Designing a minibinder against the lactose-specific EIIA component

A phenylalanine sits among leucines on the helical surface of the bacterial PTS system lactose-specific EIIA component. This protein is our target, and the binder is a helical miniprotein of 84 residues.

Target sequence: MNTPTIDTEEISFQIITCAGDALSKMHQALACSKEKQFSEAARFMQEANASLNEGHNSHTRLLVAESEGACASYSTLLAHAQDSLMNALLAHTLFQEFIEIYQQLHGAHDESFNVNAS

Starting binder: SSAFEEMEEIADDLPEILKEIPPPVQRLILEALRAGGNSSPEKREKLKEAAENELDSPKAKEFVAIFADPEKMASFKSAKKSMQ

Here is the predicted structure of the unmutated complex.
């Protein structure tokens, strides 16, 4: 008799949702940065990171269950979920770099508020 | 024109661009970021080859190509260091 097992597709959807939520937050963070709302941008990036951590924890829980024989599924959906999470992790690193540089450049630009001949 | 200016032009599309990039190429991008322009010529050539042959959208090609160009990467690293 099978005991309760981990539902791979349900966890895969959770991972995809976490990755998508994180990307949405990162997009909002970049939009805030363009309006010089850098405190709000940092807050959105922290929320994106929290969503990614949740997705990572769900993925780790699945891997542990698979190694223990509690879950034995391969699926196209799981492969998509893993790709989505990896893409979101890379995006978070890149968006964080963009926002920090953008904030620095806007500060330097304001201080050099003079006519540029060229 | 700096690597930052080029990235800024594609930043709104970045989430969709990243979905097109295969995981091995993503790892090369991360390595290039951590190297800050000191990535090996072999890794830069792999990124250039990926941009030319493994990607479909022009914006994805342009994005990946940034990391293959040591002059643009040096610009990007210099701007990042001044944040401290």
């Amino acid at each position: 008799m099978n005991t309760p097992t981990i539902d791979t597709e349900e966890i895969s959807f959770q991972i995809i949702t976490c990755a998508g939520d994180a990307l949405s937050k990162m997009h909002q963070a970049l939009a805030c940065s363009k309006e010089k709302q850098f405190s709000e941008a940092a807050r959105f990036m922290q929320e994106a990171n929290a969503s990614l951590n949740e997705g990572h924890n769900s993925h780790t829980r699945l891997l542990v269950a698979e190694s223990e024989g509690a879950c034995a599924s391969y699926s196209t959906l799981l492969a998509h979920a893993q790709d989505s999470l990896m893409n979101a992790l890379l995006a978070h690193t890149l968006f964080q770099e963009f926002i920090e540089i953008y904030q620095q450049l806007h500060g330097a630009h304001d201080e050099s508020f003079n006519v540029n001949a060229s | 024109s700096s690597a930052f200016e080029e990235m800024e032009e594609i930043a709104d599309d970045l989430p969709e661009i990243l979905k097109e990039i295969p995981p091995p190429v993503q790892r090369l991008i991360l390595e290039a970021l951590r190297a800050g322009g000191n990535s090996s010529p072999e890794k830069r050539e792999k990124l250039k080859e990926a941009a030319e042959n493994e990607l479909d959208s022009p914006k994805a090609k342009e994005f990946v190509a940034i990391f293959a160009d040591p002059e643009k990467m040096a610009s990007f690293k210099s701007a990042k260091k001044s944040m401290q």

All structures and binding effects here are computed predictions, not laboratory measurements. Each mutant is built on the current lead and compared with it, beginning with the starting binder, which has no reliable placement on the target. Residues belong to the binder unless identified as the target's.

The first mutant, F4L, M7L, K19A and K77L, is predicted to leave affinity about unchanged. It does settle into a defined position, with L4 against target Y102 and L105 and L7 against target F98 and I101, while A19 and L77 make no lasting contact. Plausible hydrophobic contacts do not guarantee a gain, and the starting binder remains the current lead.

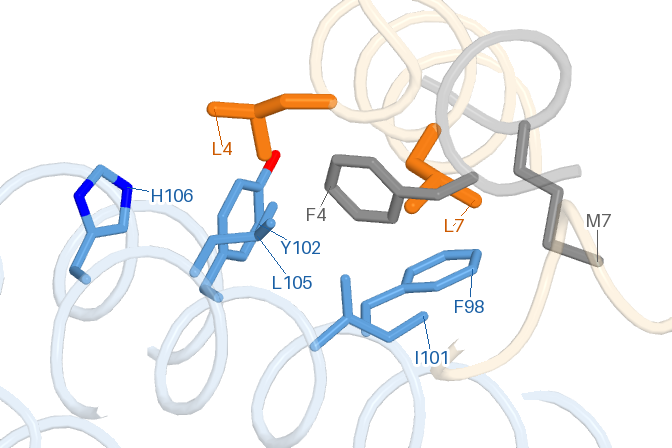
F4L and M7L near target F98, I101, Y102 and L105, with old side chains gray, new ones orange and target residues blue. Dashes in these pictures mark polar contacts in a single prediction; a bond that most other predictions lack is treated as absent in the text.

Together, P23K, K80W and S82N are expected to reduce affinity. Neither this mutant nor the current lead docks reliably, so contacts cannot explain the loss.

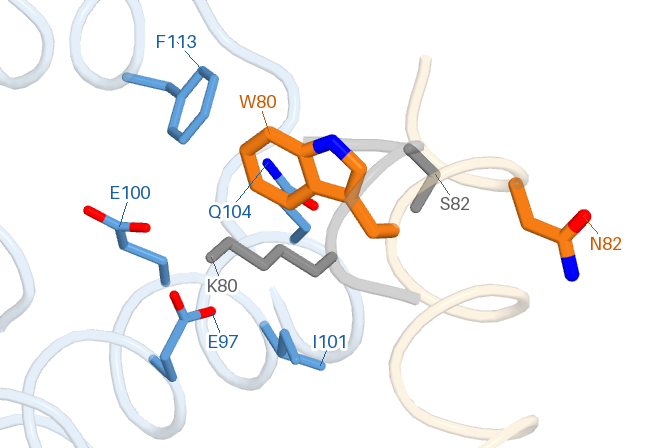
K80W and S82N beside target E97, E100, I101 and Q104.

With E8K, Q26V and V64L, the binder is predicted to bind more weakly. Again there is no dependable interface to interpret, and the changes are dropped.

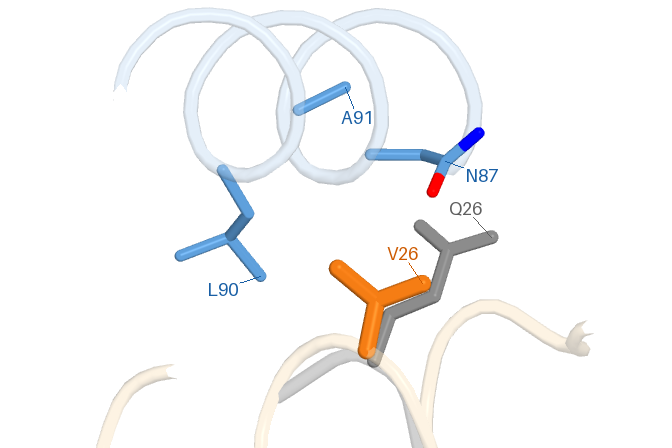
Q26V near target N87, L90 and A91.

Combining F4Y, I21L and K80N makes little difference to predicted affinity. The binder's position stays uncertain, and the starting sequence stands.

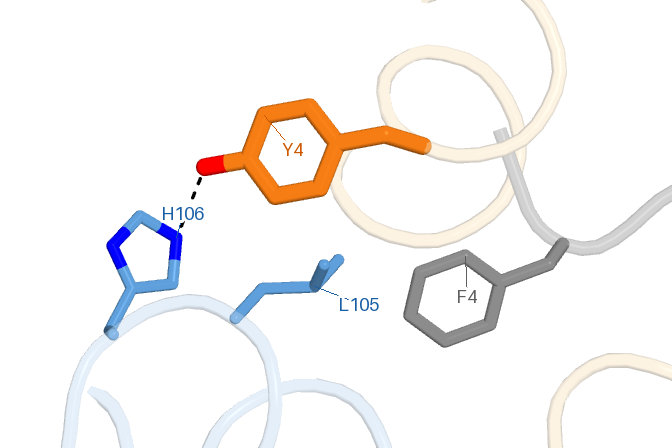
F4Y near target L105 and H106.

The changes F4L, E8L and P15I are predicted to stabilize the complex. A defined interface appears: L4 meets target I101, L8 lies against target F98 and Y102, and I15 reaches target L23 and H27. Leucine probably suits those aromatic rings better than a charged glutamate, and removing proline may steady the binder's first helix. No change is tested alone, so the credit is shared. This mutant becomes the current lead.

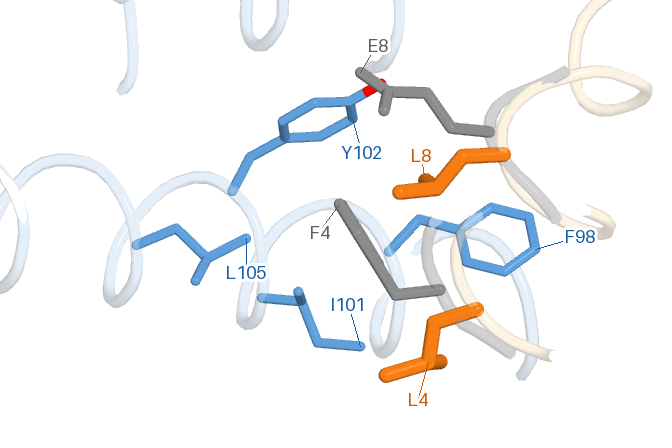
F4L and E8L with target F98, I101, Y102 and L105.

A mutant carrying A11L, E20D and Q26V is expected to reduce affinity sharply. In the current lead, A11 rests against target F98 and Q26 against target N87 and L90, while E20 has no regular partner. The mutant loses its defined placement, perhaps because leucine overfills a space that fits alanine.

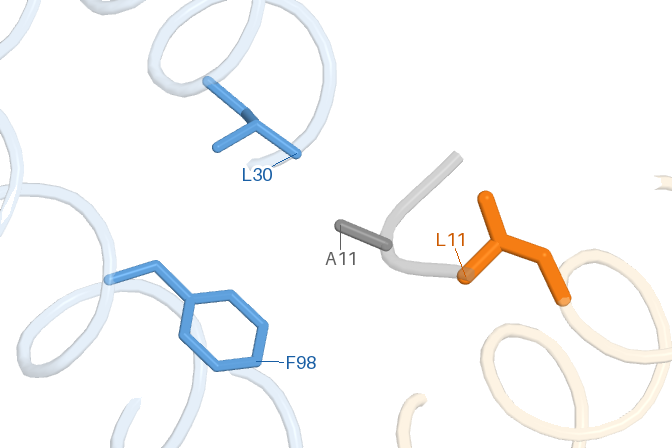
A11L beside target L30 and F98.

When A11L and Q26V come with F63L and K80A, the binder is predicted to bind more weakly. Beyond the two repeated sites, this alters the packing of F63 on target L94 and removes the lysine that forms a salt bridge with target E97. No clear binding position survives. The repeated pair is suspect, though not isolated.

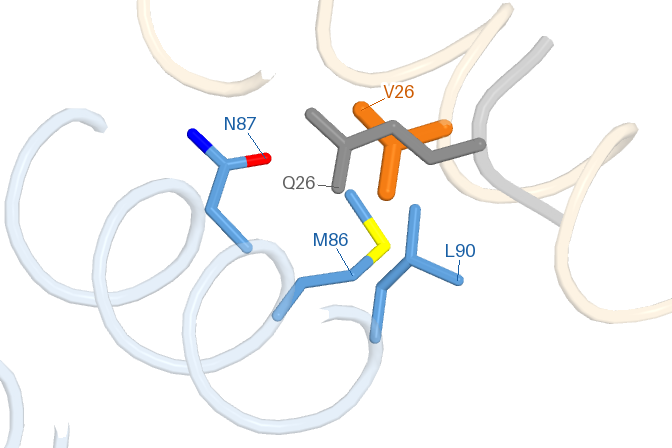
Q26V with target M86, N87 and L90.

The set I15E, L18M, Q26F and K80A is predicted to destabilize the complex greatly. I15 had touched target L23 and H27, and L18 had covered target L90, A91 and L94. Placing a charge at the first of these sites could be costly, but any of the changes may contribute to the now uncertain docking.

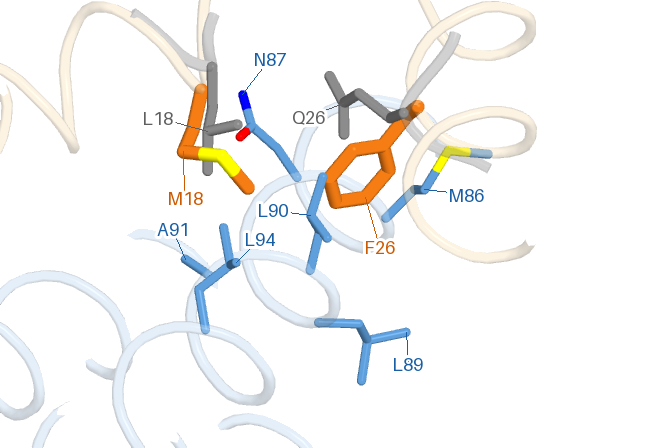
L18M and Q26F near target N87, L90, A91 and L94.

Much weaker binding is predicted for D12W, I15L and Q26M, and the mutant cannot be placed reliably. Tryptophan cannot replace the salt bridge from D12 to target K34. Leucine also reshapes the side chain facing target L23 and H27, and methionine removes the amide beside target N87.

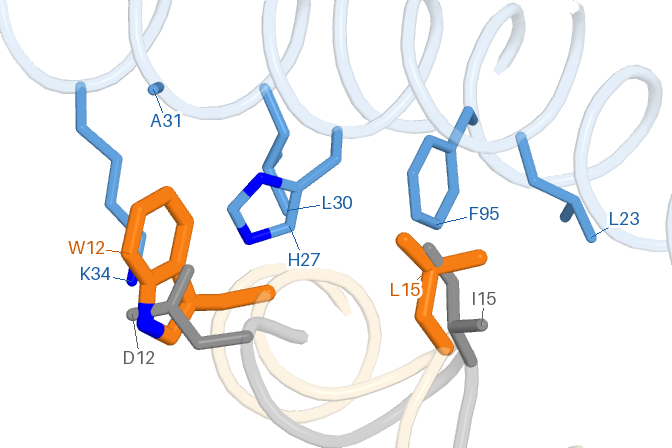
D12W and I15L with target L23, H27, K34 and F95.

Introducing A3F, M7L, P23A and K80S is expected to enhance affinity greatly. S80 trades the salt bridge with target E97 for a hydrogen bond and also touches target I101. L7 keeps methionine's contact with target F98, A23 only grazes target D83 and M86 where proline had rested on the former, and F3 finds no steady partner.

Elsewhere, F76 gains target F98 and I101 and Q26 gains target M86, while L4 loses target I101. The shorter serine may let the fifth helix sit closer, although its effect cannot be separated from the others. All four changes enter the current lead.

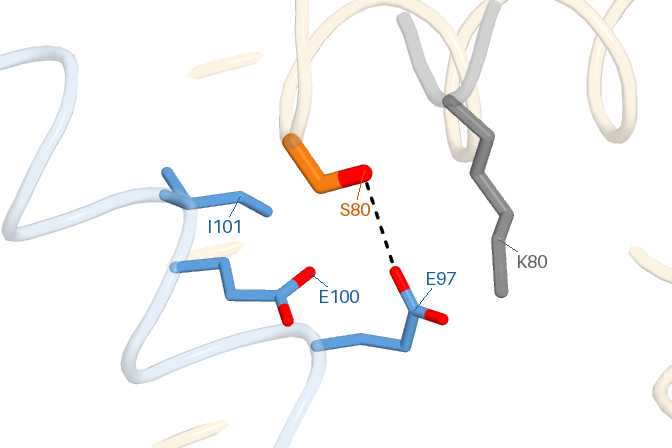
K80S beside target E97, E100 and I101.

The mutant with L7M, L18D, Q26V and S80M is predicted to bind far more weakly, with no settled position. Aspartate would bring a charge against target L90, A91 and L94, a nonpolar patch with nothing to compensate for lost water. Valine and methionine also cannot supply side-chain hydrogen bonds, where Q26 bonds to target N87 and S80 to target E97.

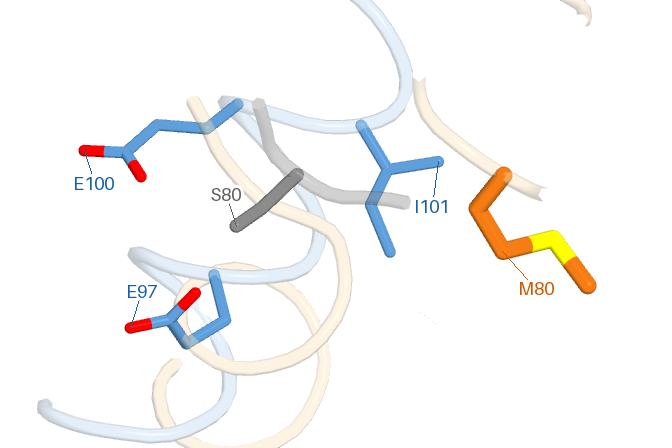
S80M near target E97, E100 and I101.

Making L30S, A79S and Q84Y is predicted to destabilize the complex severely. The binder still docks, but S30 only brushes target L90 and S79 only brushes target I101 and Q104, where leucine and alanine had packed firmly. Y84 stays free, and Q26 loses target M86. A new contact between F67 and target L94 does not compensate, which suggests that these nonpolar target residues need nonpolar cover.

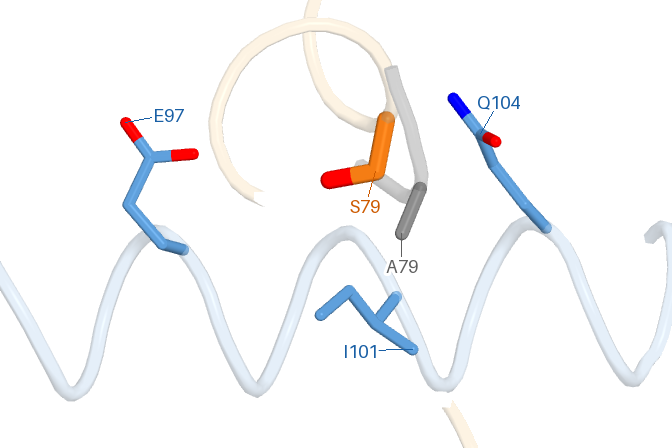
A79S with target E97, I101 and Q104.

Taken together, A11L, L18D, Q26V and S80M are expected to reduce affinity steeply. Docking becomes uncertain even though L7 is retained, so the earlier loss need not have depended on L7M. The likely costs at positions 18, 26 and 80 recur, with possible crowding where A11 meets target L30 and F98.

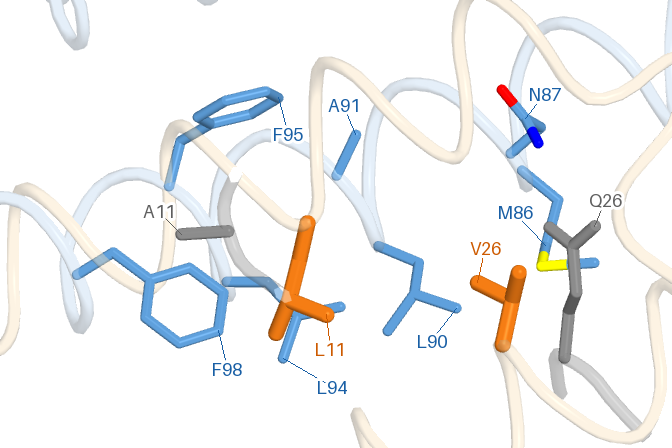
Q26V and A11L near target N87, L90, F95 and F98.

With D12E, F63Y and A79M, the binder is predicted to bind much more weakly and loses its defined position. Glutamate lengthens the salt-bridge partner of target K34, tyrosine adds a hydroxyl near target L94, and methionine adds bulk against target I101. Even conservative changes may upset a close fit.

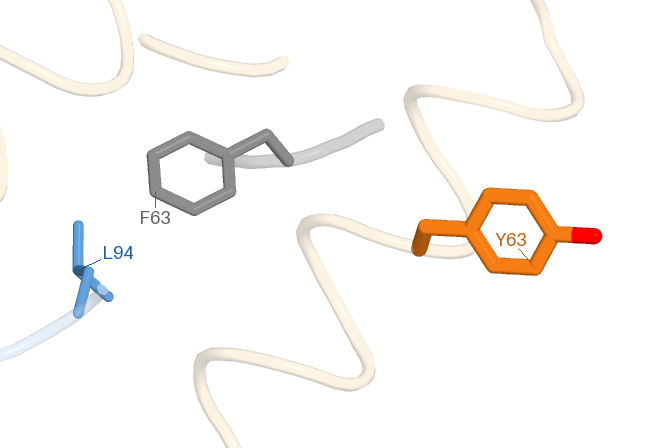
F63Y beside target L94.

The combination I15Y, F63M and S80Q is predicted to destabilize the complex strongly, leaving no dependable interface. Tyrosine may be too large for the space I15 fills against target L23, H27 and F95. The other changes remove a ring from beside target L94 and lengthen the partner of target E97.

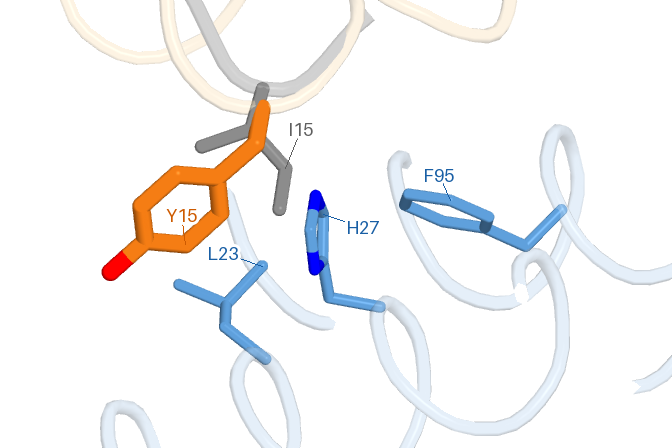
I15Y with target L23, H27 and F95.

Adding K19S, R34K and D56L is expected to enhance affinity. None of the original residues contacts the target steadily, and among the new ones only S19 comes near, lightly touching target N87. The contacts do not explain this gain. The mutant becomes the current lead.

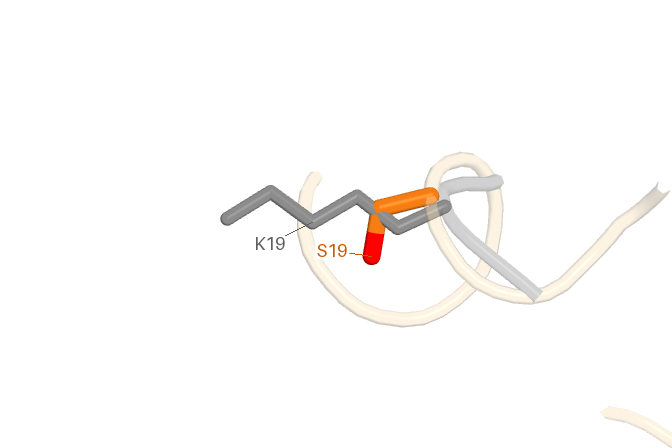
K19S, with no target residue close enough to draw.

For F76L, K77H and S80H, the prediction is much weaker binding. F76 had spanned target L94, E97, F98 and I101, whereas leucine scarcely reaches the last of these. H80 keeps the hydrogen bond to target E97 but loses serine's packing, and position 77 remains unengaged. I29 also loses target L90, and A79 loses target I101. Keeping a hydrogen bond apparently cannot offset so much lost packing, and the changes are discarded.

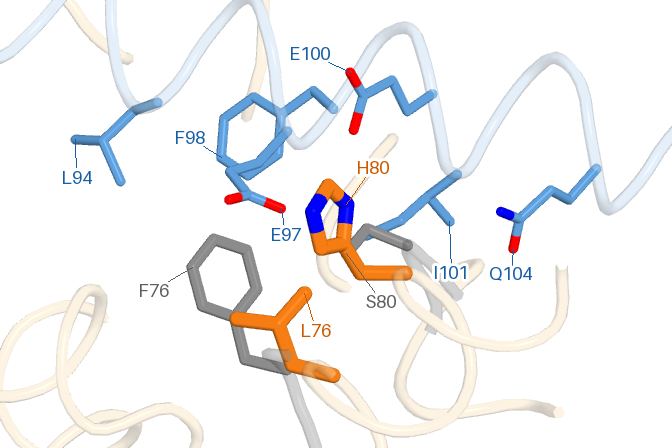
S80H and F76L with target L94, E97, F98 and I101.

The best design overall carries A3F, F4L, M7L, E8L, P15I, K19S, P23A, R34K, D56L and K80S. Its interface is modelled with confidence, and it is predicted to bind far more tightly than the starting binder.

Final binder: SSFLEELLEIADDLIEILSEIPAPVQRLILEALKAGGNSSPEKREKLKEAAENELLSPKAKEFVAIFADPEKMASFKSASKSMQ

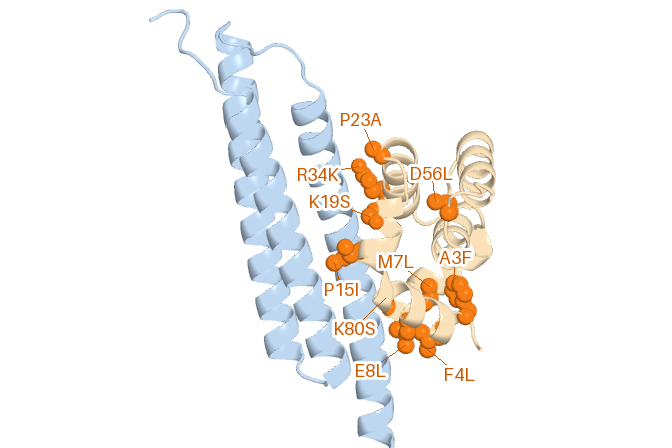
The final complex, with the target pale blue, the binder pale orange and side chains that differ from the start as orange spheres.

The predictions favor a binder that covers the target's hydrophobic helical surface with closely fitted nonpolar side chains. In the first helix, L4, L7 and L8 meet target L105, F98 and Y102 respectively, L14 and L18 flank target L94, and I15 reaches target L23, H27 and F95. I29 and L30 cover target L90, while L33 and F63 meet target L94. The aromatic ring of F76 spans the region around target F98, and small alanines appear to suit positions 11 and 79.

Around this core, the favored polar partners are aspartate at 12 for target K34, glutamine at 26 for target N87, and serine at 80 for target E97. The predictions argue against charges at 15 and 18, serines at 30 and 79, extra bulk at 11 and 79, nonpolar replacements for Q26, and replacing the phenylalanines at 63 and 76. Because every mutant combines several changes, each of these single-position preferences remains an inference.